The target was the FAD-binding FR-type domain of Na(+)-translocating NADH-quinone reductase subunit F from Klebsiella pneumoniae subsp. pneumoniae.

Target sequence: VKKWECEVISNDNKATFIKELKLRIPEGEVVPFRAGGYIQIECPPHKVAYADFDVPDEYRSDWDKFNLFRYVSEVKEPTLRAYSMANYPEEKGIIMLNVRIATPPPKVPDAPPGIMSSYIWSLKPGDKVTISGPFGEFFAK

Starting nanobody (VHH), numbered sequentially like the target: QVQLVESGGGLVQPGGSLRLSCVASGFTFESYSNLSIGWFRQAPGKEREGLSLILLNGGDVTSYSDSVKGRFTISRDNAKNTVYLQMNSLKPEDTAVYYCVARIPRDILLKTYWGQGTQVTVSS

Predicted complex (target, then binder):
């Protein structure tokens, strides 16, 4: 299993609760994934306030409606989670992930928000993110 | 407990169509940031073959094997907690047991859960 320190190219909303995270693989490196594969992404200990998220104006009313900006995600240990790639292998040098913010369900509003989705939503262009893999071959040739 | 139940299999003539359904229980499609569901098949004497995968984390990114691309379409209905496989232009070589699979985050991995399978037979 190989690790790469990738640079965030963009982390834009594709929908109210979904960001498309685009990562640049280090120069000269290849992540040899196939369609349907996944990678692991890691985050350090962190504290993320939802009030600080970059949420475009067109989506903010929905976030206010559900009072989502009240959340804070605090994680005191390094964490590792698996995400399927949302792009195709022919897109050289790039890994894309579609990441839904994992907020507490309406019936359990006091539950903590999802660790990795909160971290990912806090990422900005130029930030560094460590991934490892690839894993989970789905399709045979 | 996670369960996947397939239905919609049966006997069909070459050139025909079937729609398979996979009803999930024990989780909802919105429960995870990184959930995917797909289809495998296994014909007698052959290895399992991955057919299609849909990423349920928004955007509905879909992937298909070359053997079914253009003929099969994966889709979902969140309200029914169901994923579908629309199979068109069926051929005798599509005869197999079709399995629904879900990849669900468990710690650092995506753990694969399998349904029981549904038989599809394409014959004159």
């Amino acid at each position: 299993v190989k690790k790469w320190e990738c640079e965030v190219i963009s982390n834009d909303n594709k929908a109210t609760f979904i960001k498309e995270l685009k990562l640049r693989i280090p120069e000269g490196e290849v992540v040899p994934f196939r369609a349907g594969g996944y990678i692991q992404i890691e985050c350090p200990p962190h504290k993320v306030a939802y009030a600080d998220f970059d949420v475009p104006d067109e989506y903010r009313s929905d976030w206010d409606k559900f009072n989502l900006f009240r959340y804070v995600s605090e994680v005191k240990e390094p964490t590792l989670r698996a995400y399927s790639m949302a792009n195709y292998p022919e897109e050289k040098g790039i890994i894309m992930l579609n990441v839904r913010i994992a907020t507490p369900p309406p019936k359990v509003p006091d539950a903590p928000p999802g660790i990795m989705s909160s971290y990912i939503w806090s990422l900005k262009p130029g930030d560094k993110v460590t991934i490892s893999g690839p894993f989970g071959e789905f399709f045979a040739k | 407990q996670v369960q996947l139940v397939e239905s919609g299999g049966g006997l069909v003539q070459p050139g025909g169509s079937l729609r398979l359904s996979c009803v999930a229980s024990g989780f909802t499609f919105e429960s995870y940031s990184n959930l995917s569901i797909g289809w495998f098949r296994q014909a007698p004497g052959k290895e399992r073959e991955g057919l299609s995968l849909i990423l349920l984390n928004g955007g509905d990114v879909t992937s298909y094997s070359d053997s079914v691309k253009g003929r099969f379409t994966i889709s979902r209905d969140n309200a029914k907690n169901t994923v579908y496989l629309q199979m068109n232009s069926l051929k005798p070589e599509d005869t197999a047991v079709y399995y629904c699979v879900a990849r669900i985050p468990r710690d650092i991995l995506l753990k694969t859960y399998w349904g029981q399978g549904t038989q599809v037979t394409v014959s004159s």

All structures and changes in binding described here were computed rather than measured.

The first mutant, serine 36 to glutamine in CDR1 with isoleucine 108 to threonine in CDR3, was predicted to boost binding and became the reference. Ser36 had only grazed target Ser84, whereas the longer Gln36 hydrogen-bonded to it and to the backbone of target Gly36. Position 108 kept its contacts with target Gln40 and Leu80, and neither substitution's contribution was isolated.

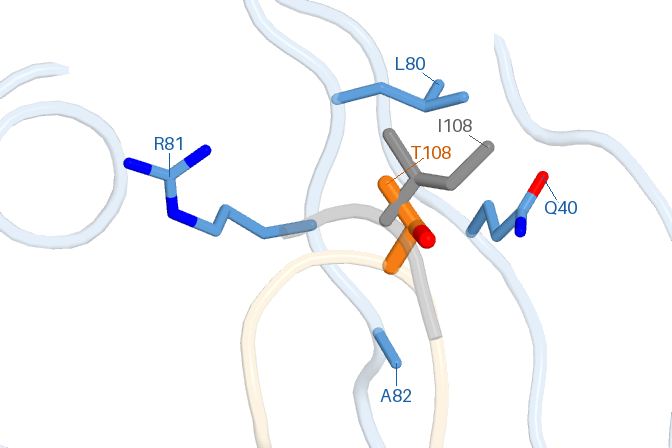
Isoleucine 108 to threonine near target Gln40 and Leu80, with the old side chain gray, the new one orange and target residues blue. In every panel, a dashed line is a polar contact in that particular model; the text follows the consensus of the predictions, so the two can differ.

Leucine 110 to tryptophan in CDR3 was predicted to be severely damaging. Leu110 had rested against target Tyr38, and the mutant could not be placed reliably on the target, possibly because the indole was too large.

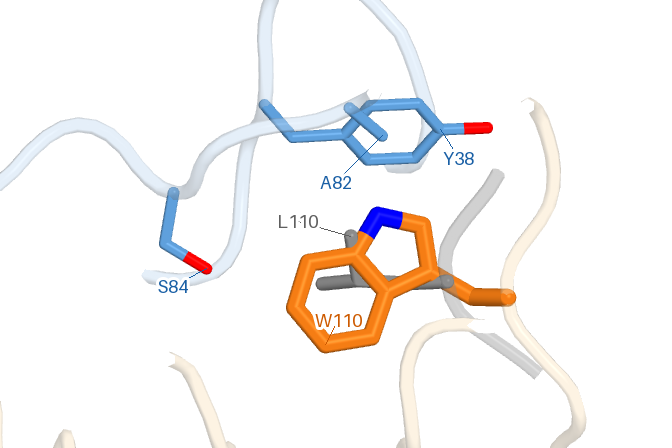
Leucine 110 to tryptophan, with target Tyr38, Ala82 and Ser84.

Glutamate 30 to aspartate with asparagine 34 to glutamine, both in CDR1, was predicted to be neutral and was not retained. Asp30 gained a backbone hydrogen bond to target Arg100. Position 34 exchanged a hydrogen bond to target Ser84 for one to the target's Ala82 backbone, while binder Ser33 lost contacts, suggesting that gains and losses balanced.

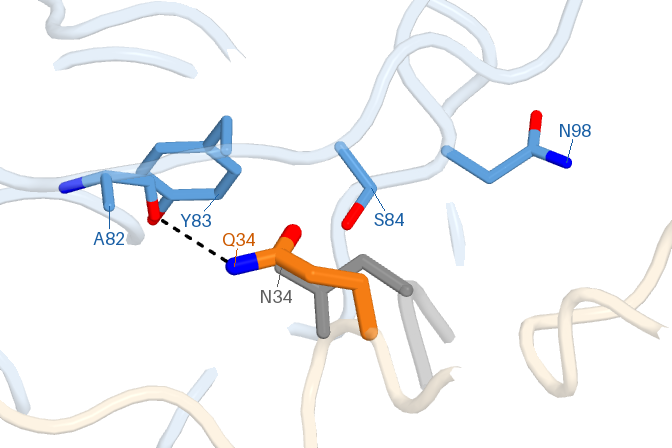
Asparagine 34 to glutamine, with target Ala82, Tyr83 and Ser84.

Asparagine 57 to proline in CDR2 was predicted to be beneficial and was carried forward. Asn57 had contacted target Ala86 and Asn98, bonding to the latter through its backbone. The proline ring instead lay against target Ile18, Asn98 and Arg100, and binder Ser33 now hydrogen-bonded to target Tyr83. Nonpolar packing and a stiffer loop may have outweighed the lost bonds.

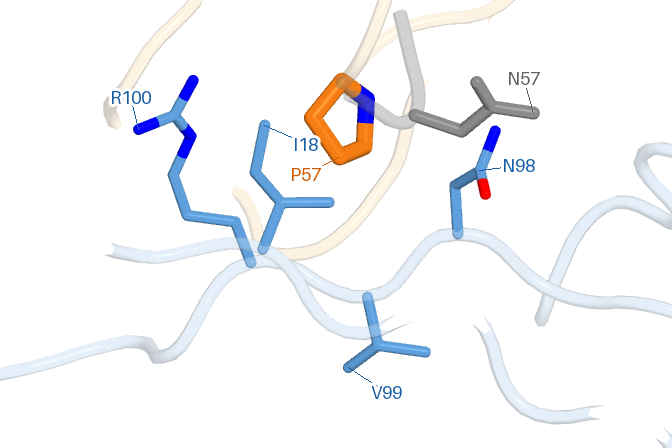
Asparagine 57 to proline near target Ile18, Asn98 and Arg100, with the old binder superposed on the new pose.

Serine 33 to aspartate in CDR1 was predicted to diminish binding sharply. Like serine, Asp33 hydrogen-bonded to Tyr83 and the Arg100 backbone of the target, so local contacts explained little. Burying a carboxylate may have been costly, and a salt bridge from binder Asp60 to target Lys14 also disappeared.

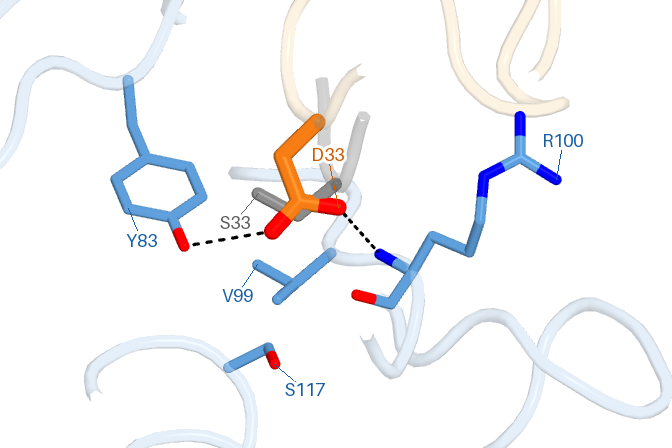
Serine 33 to aspartate, with target Tyr83, Val99 and Arg100.

A mutant combining serine 33 to aspartate with proline 57 to asparagine was predicted to bind far worse than the reference. Asp33 lost target Tyr83, and Asn57 bonded to target Asn98 but gave up the packing against Ile18 and Arg100. The result agreed with the separate comparisons at both positions.

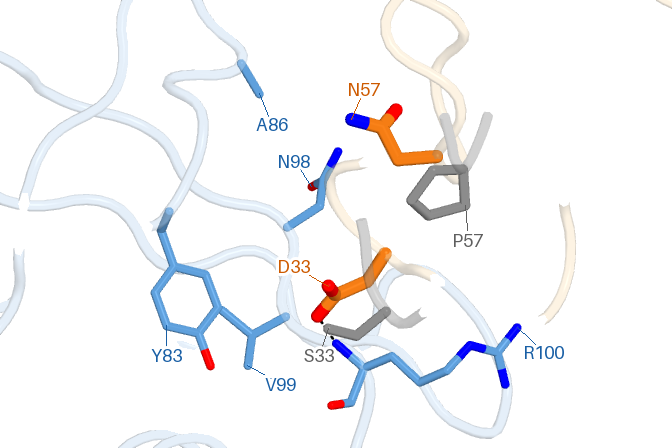
Serine 33 to aspartate and proline 57 to asparagine near target Tyr83, Asn98 and Arg100, with the old binder superposed on the new pose.

Glutamate 30 to tyrosine was predicted to be deleterious. Packing against target Arg100 gave way to a backbone hydrogen bond, and binder Ser33 lost its bond to target Tyr83. The bulky ring may have shifted CDR1.

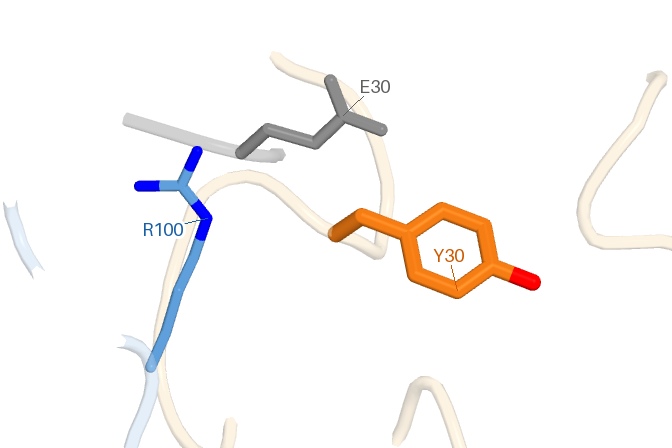
Glutamate 30 to tyrosine, with target Arg100.

Aspartate 107 to glycine in CDR3 was predicted to be slightly advantageous, and this mutant became the reference. Asp107 had only brushed target Leu80, Arg81 and Ala82, whereas Gly107 formed a main-chain hydrogen bond with the Ala82 backbone. Removing the side chain probably let the loop settle against this target strand.

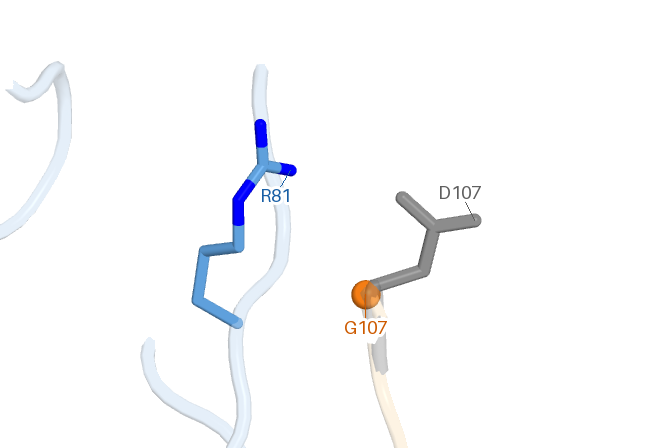
Aspartate 107 to glycine, with target Arg81.

Glycine 38 to tryptophan in CDR1 was predicted to diminish binding. The glycine had scarcely reached target Phe138, and the indole added packing against target Ala35 and Gly36. However, binder Phe40 lost contact with Phe138, and binder Asn34 lost bonds to target Ala82 and Ser84, suggesting that the bulk displaced existing interactions.

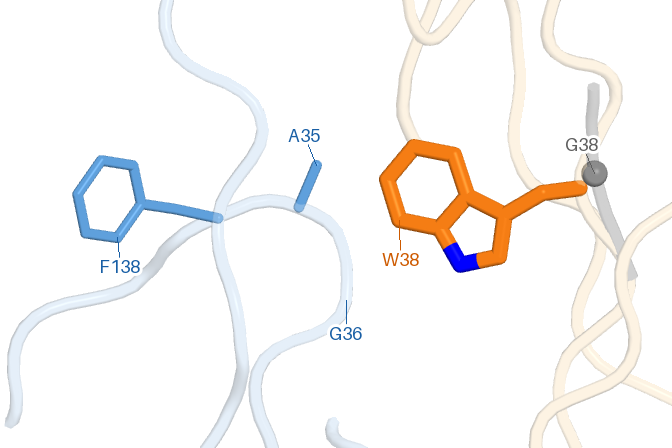
Glycine 38 to tryptophan, with target Ala35, Gly36 and Phe138.

Glutamate 30 to glutamine, paired with valine 61 to phenylalanine in CDR2, was predicted to be tolerated without gain, leaving the reference unchanged. Gln30 stayed against target Arg100. Phe61 spread over target Ala35, Ala86, Asn87 and Tyr88, where valine had made little contact, but losses at binder Gln36 and Arg103 may have offset this.

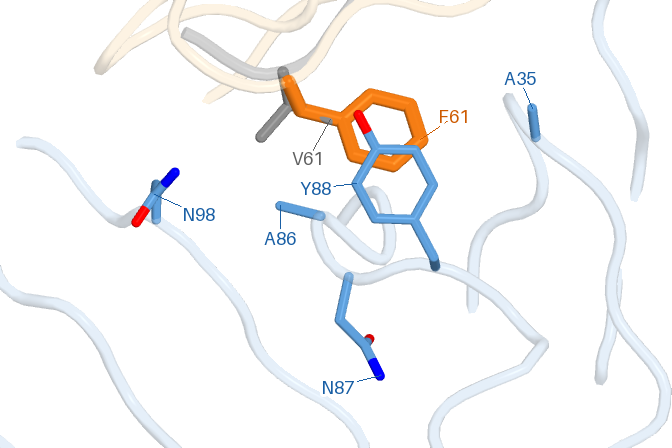
Valine 61 to phenylalanine, with target Ala35, Ala86, Asn87 and Tyr88.

Glutamine 36 to histidine was predicted to be strongly deleterious. His36 preserved the bond to the backbone of target Gly36 and reached target Phe138, but no longer hydrogen-bonded to target Ser84. Binder Ser33 also lost its bond to target Tyr83. The rigid ring apparently could not bridge the site as the flexible amide had.

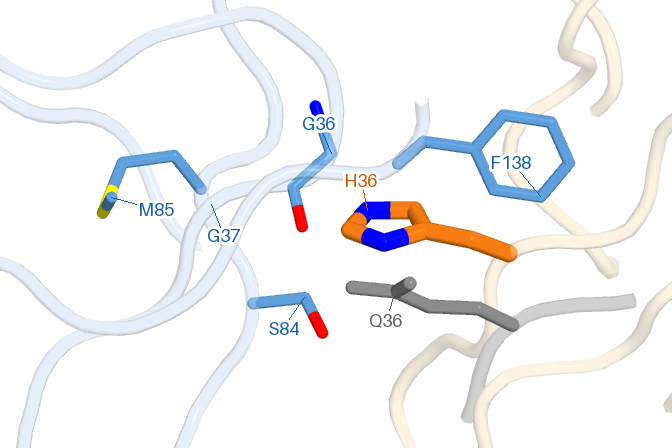
Glutamine 36 to histidine, with target Gly36, Ser84 and Phe138.

Threonine 108 to tryptophan was predicted to be neutral and was not kept. Both residues lay against target Gln40 and Leu80 and bonded to Gln40 through their backbone. Isoleucine had made the same bond, suggesting that the main chain mattered more here than side-chain size.

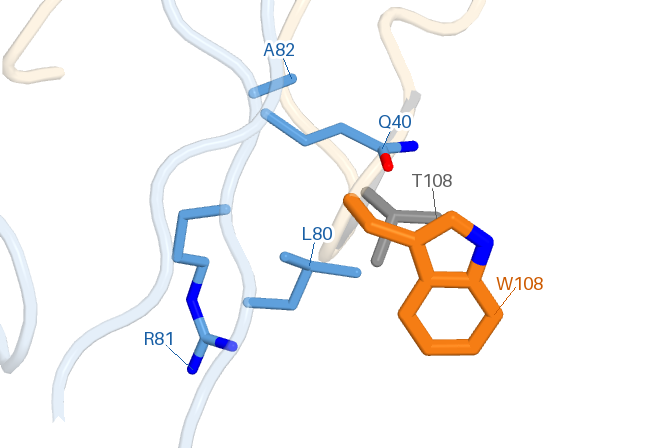
Threonine 108 to tryptophan, with target Gln40 and Leu80.

Serine 33 to aspartate, now in the reference carrying Gly107, was predicted to be severely damaging. Asp33 touched target Arg100 but lacked serine's bonds to that residue and to target Tyr83, and binder Gln36 lost packing. The recurring penalty suggested that this site suited a small, neutral residue despite the nearby arginine.

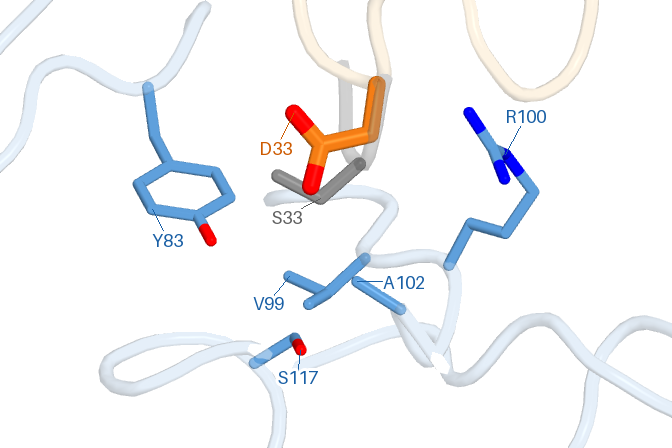
Serine 33 to aspartate, with target Tyr83, Arg100 and Ser117.

With glutamine 36 to arginine and proline 57 to asparagine, the nanobody was predicted to bind much worse. No dependable model of the complex emerged. Removing both the amide that bridged target Gly36 and Ser84 and the ring beside target Ile18 was a plausible cause, although the effects could not be separated.

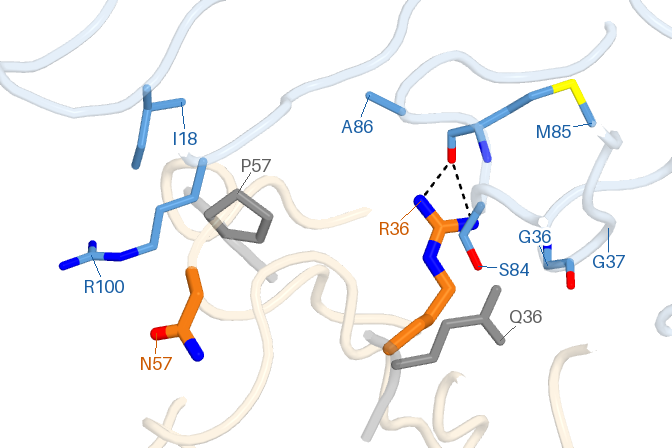
Glutamine 36 to arginine and proline 57 to asparagine, with target Ile18, Gly36, Ser84 and Arg100.

Glutamate 30 to aspartate alone was predicted to leave binding essentially unchanged, and glutamate was retained. The shorter side chain kept both the negative charge and the contact with target Arg100.

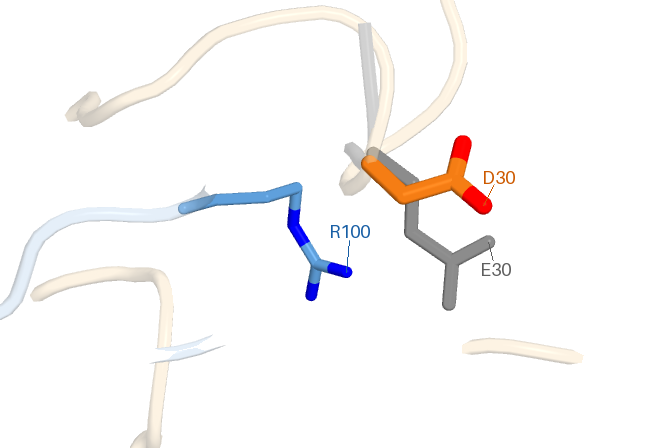
Glutamate 30 to aspartate, with target Arg100.

Serine 33 to glutamate with threonine 108 to serine was predicted to diminish binding greatly. The mutant's placement was too uncertain to assign contacts. An acidic residue beside target Tyr83 and Arg100 was the likelier cause given the aspartate mutants, but neither substitution was tested alone.

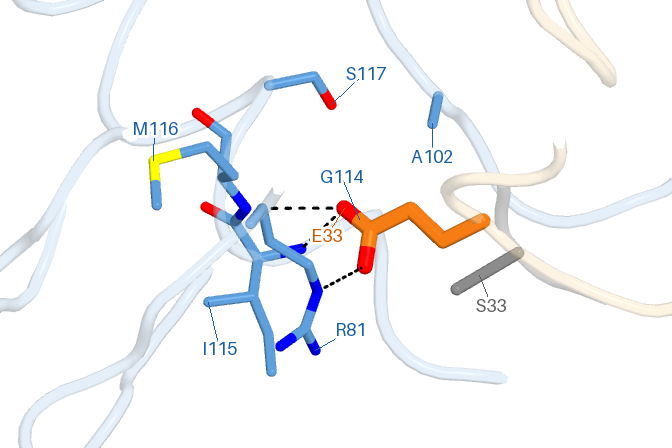
Serine 33 to glutamate, with target Arg81, Ile115 and Ser117 and the old binder superposed on the new pose.

Leucine 55 to tryptophan in CDR2 was predicted to be highly deleterious. Leu55 had contacted target Ala86, and Trp55 additionally reached target Ala35 and Gly36 and bonded to the Met85 backbone. However, binder Asn34 and Gln36 lost hydrogen bonds to target Ala82 and Ser84, respectively, suggesting that the indole crowded the neighboring polar network.

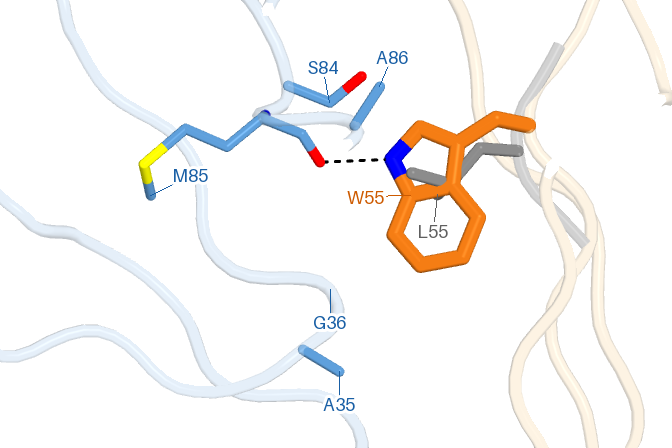
Leucine 55 to tryptophan, with target Ala35, Gly36, Met85 and Ala86.

The best design carried Gln36, Pro57, Gly107 and Thr108. It was predicted to bind far better than the starting nanobody, and its interface was modelled with confidence.

Final sequence: QVQLVESGGGLVQPGGSLRLSCVASGFTFESYSNLQIGWFRQAPGKEREGLSLILLPGGDVTSYSDSVKGRFTISRDNAKNTVYLQMNSLKPEDTAVYYCVARIPRGTLLKTYWGQGTQVTVSS

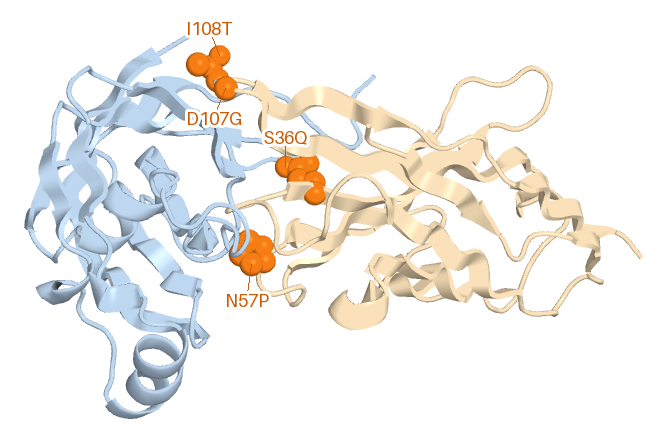
The final complex, with the target pale blue, the binder pale orange and side chains that differ from the start as orange spheres.

Overall, the predictions favored neutral hydrogen-bonding residues in the binder's CDR1: a small Ser33 against target Tyr83 and Arg100, an amide at position 34 along target Ala82 to Ser84, and Gln36 bridging target Gly36 and Ser84. They also favored proline at binder position 57 against target Ile18 and Asn98 to Arg100 and, slightly, glycine at 107 for backbone pairing with target Ala82. Leucine was preferred to tryptophan at 55, beside target Ala86, and at 110, beside target Tyr38.

Binder Phe40, Leu53, Val101 and Arg103 surrounded target Phe138, and binder Glu47 and Asp60 formed salt bridges with target Lys141 and Lys14, although none of these positions was varied. Binder positions 30, 61 and 108 allowed some latitude. The predictions disfavored acidic residues at 33, histidine and possibly arginine at 36, tyrosine at 30 and tryptophan at 38, and added bulk brought no modelled benefit where it displaced the CDR1 hydrogen bonds.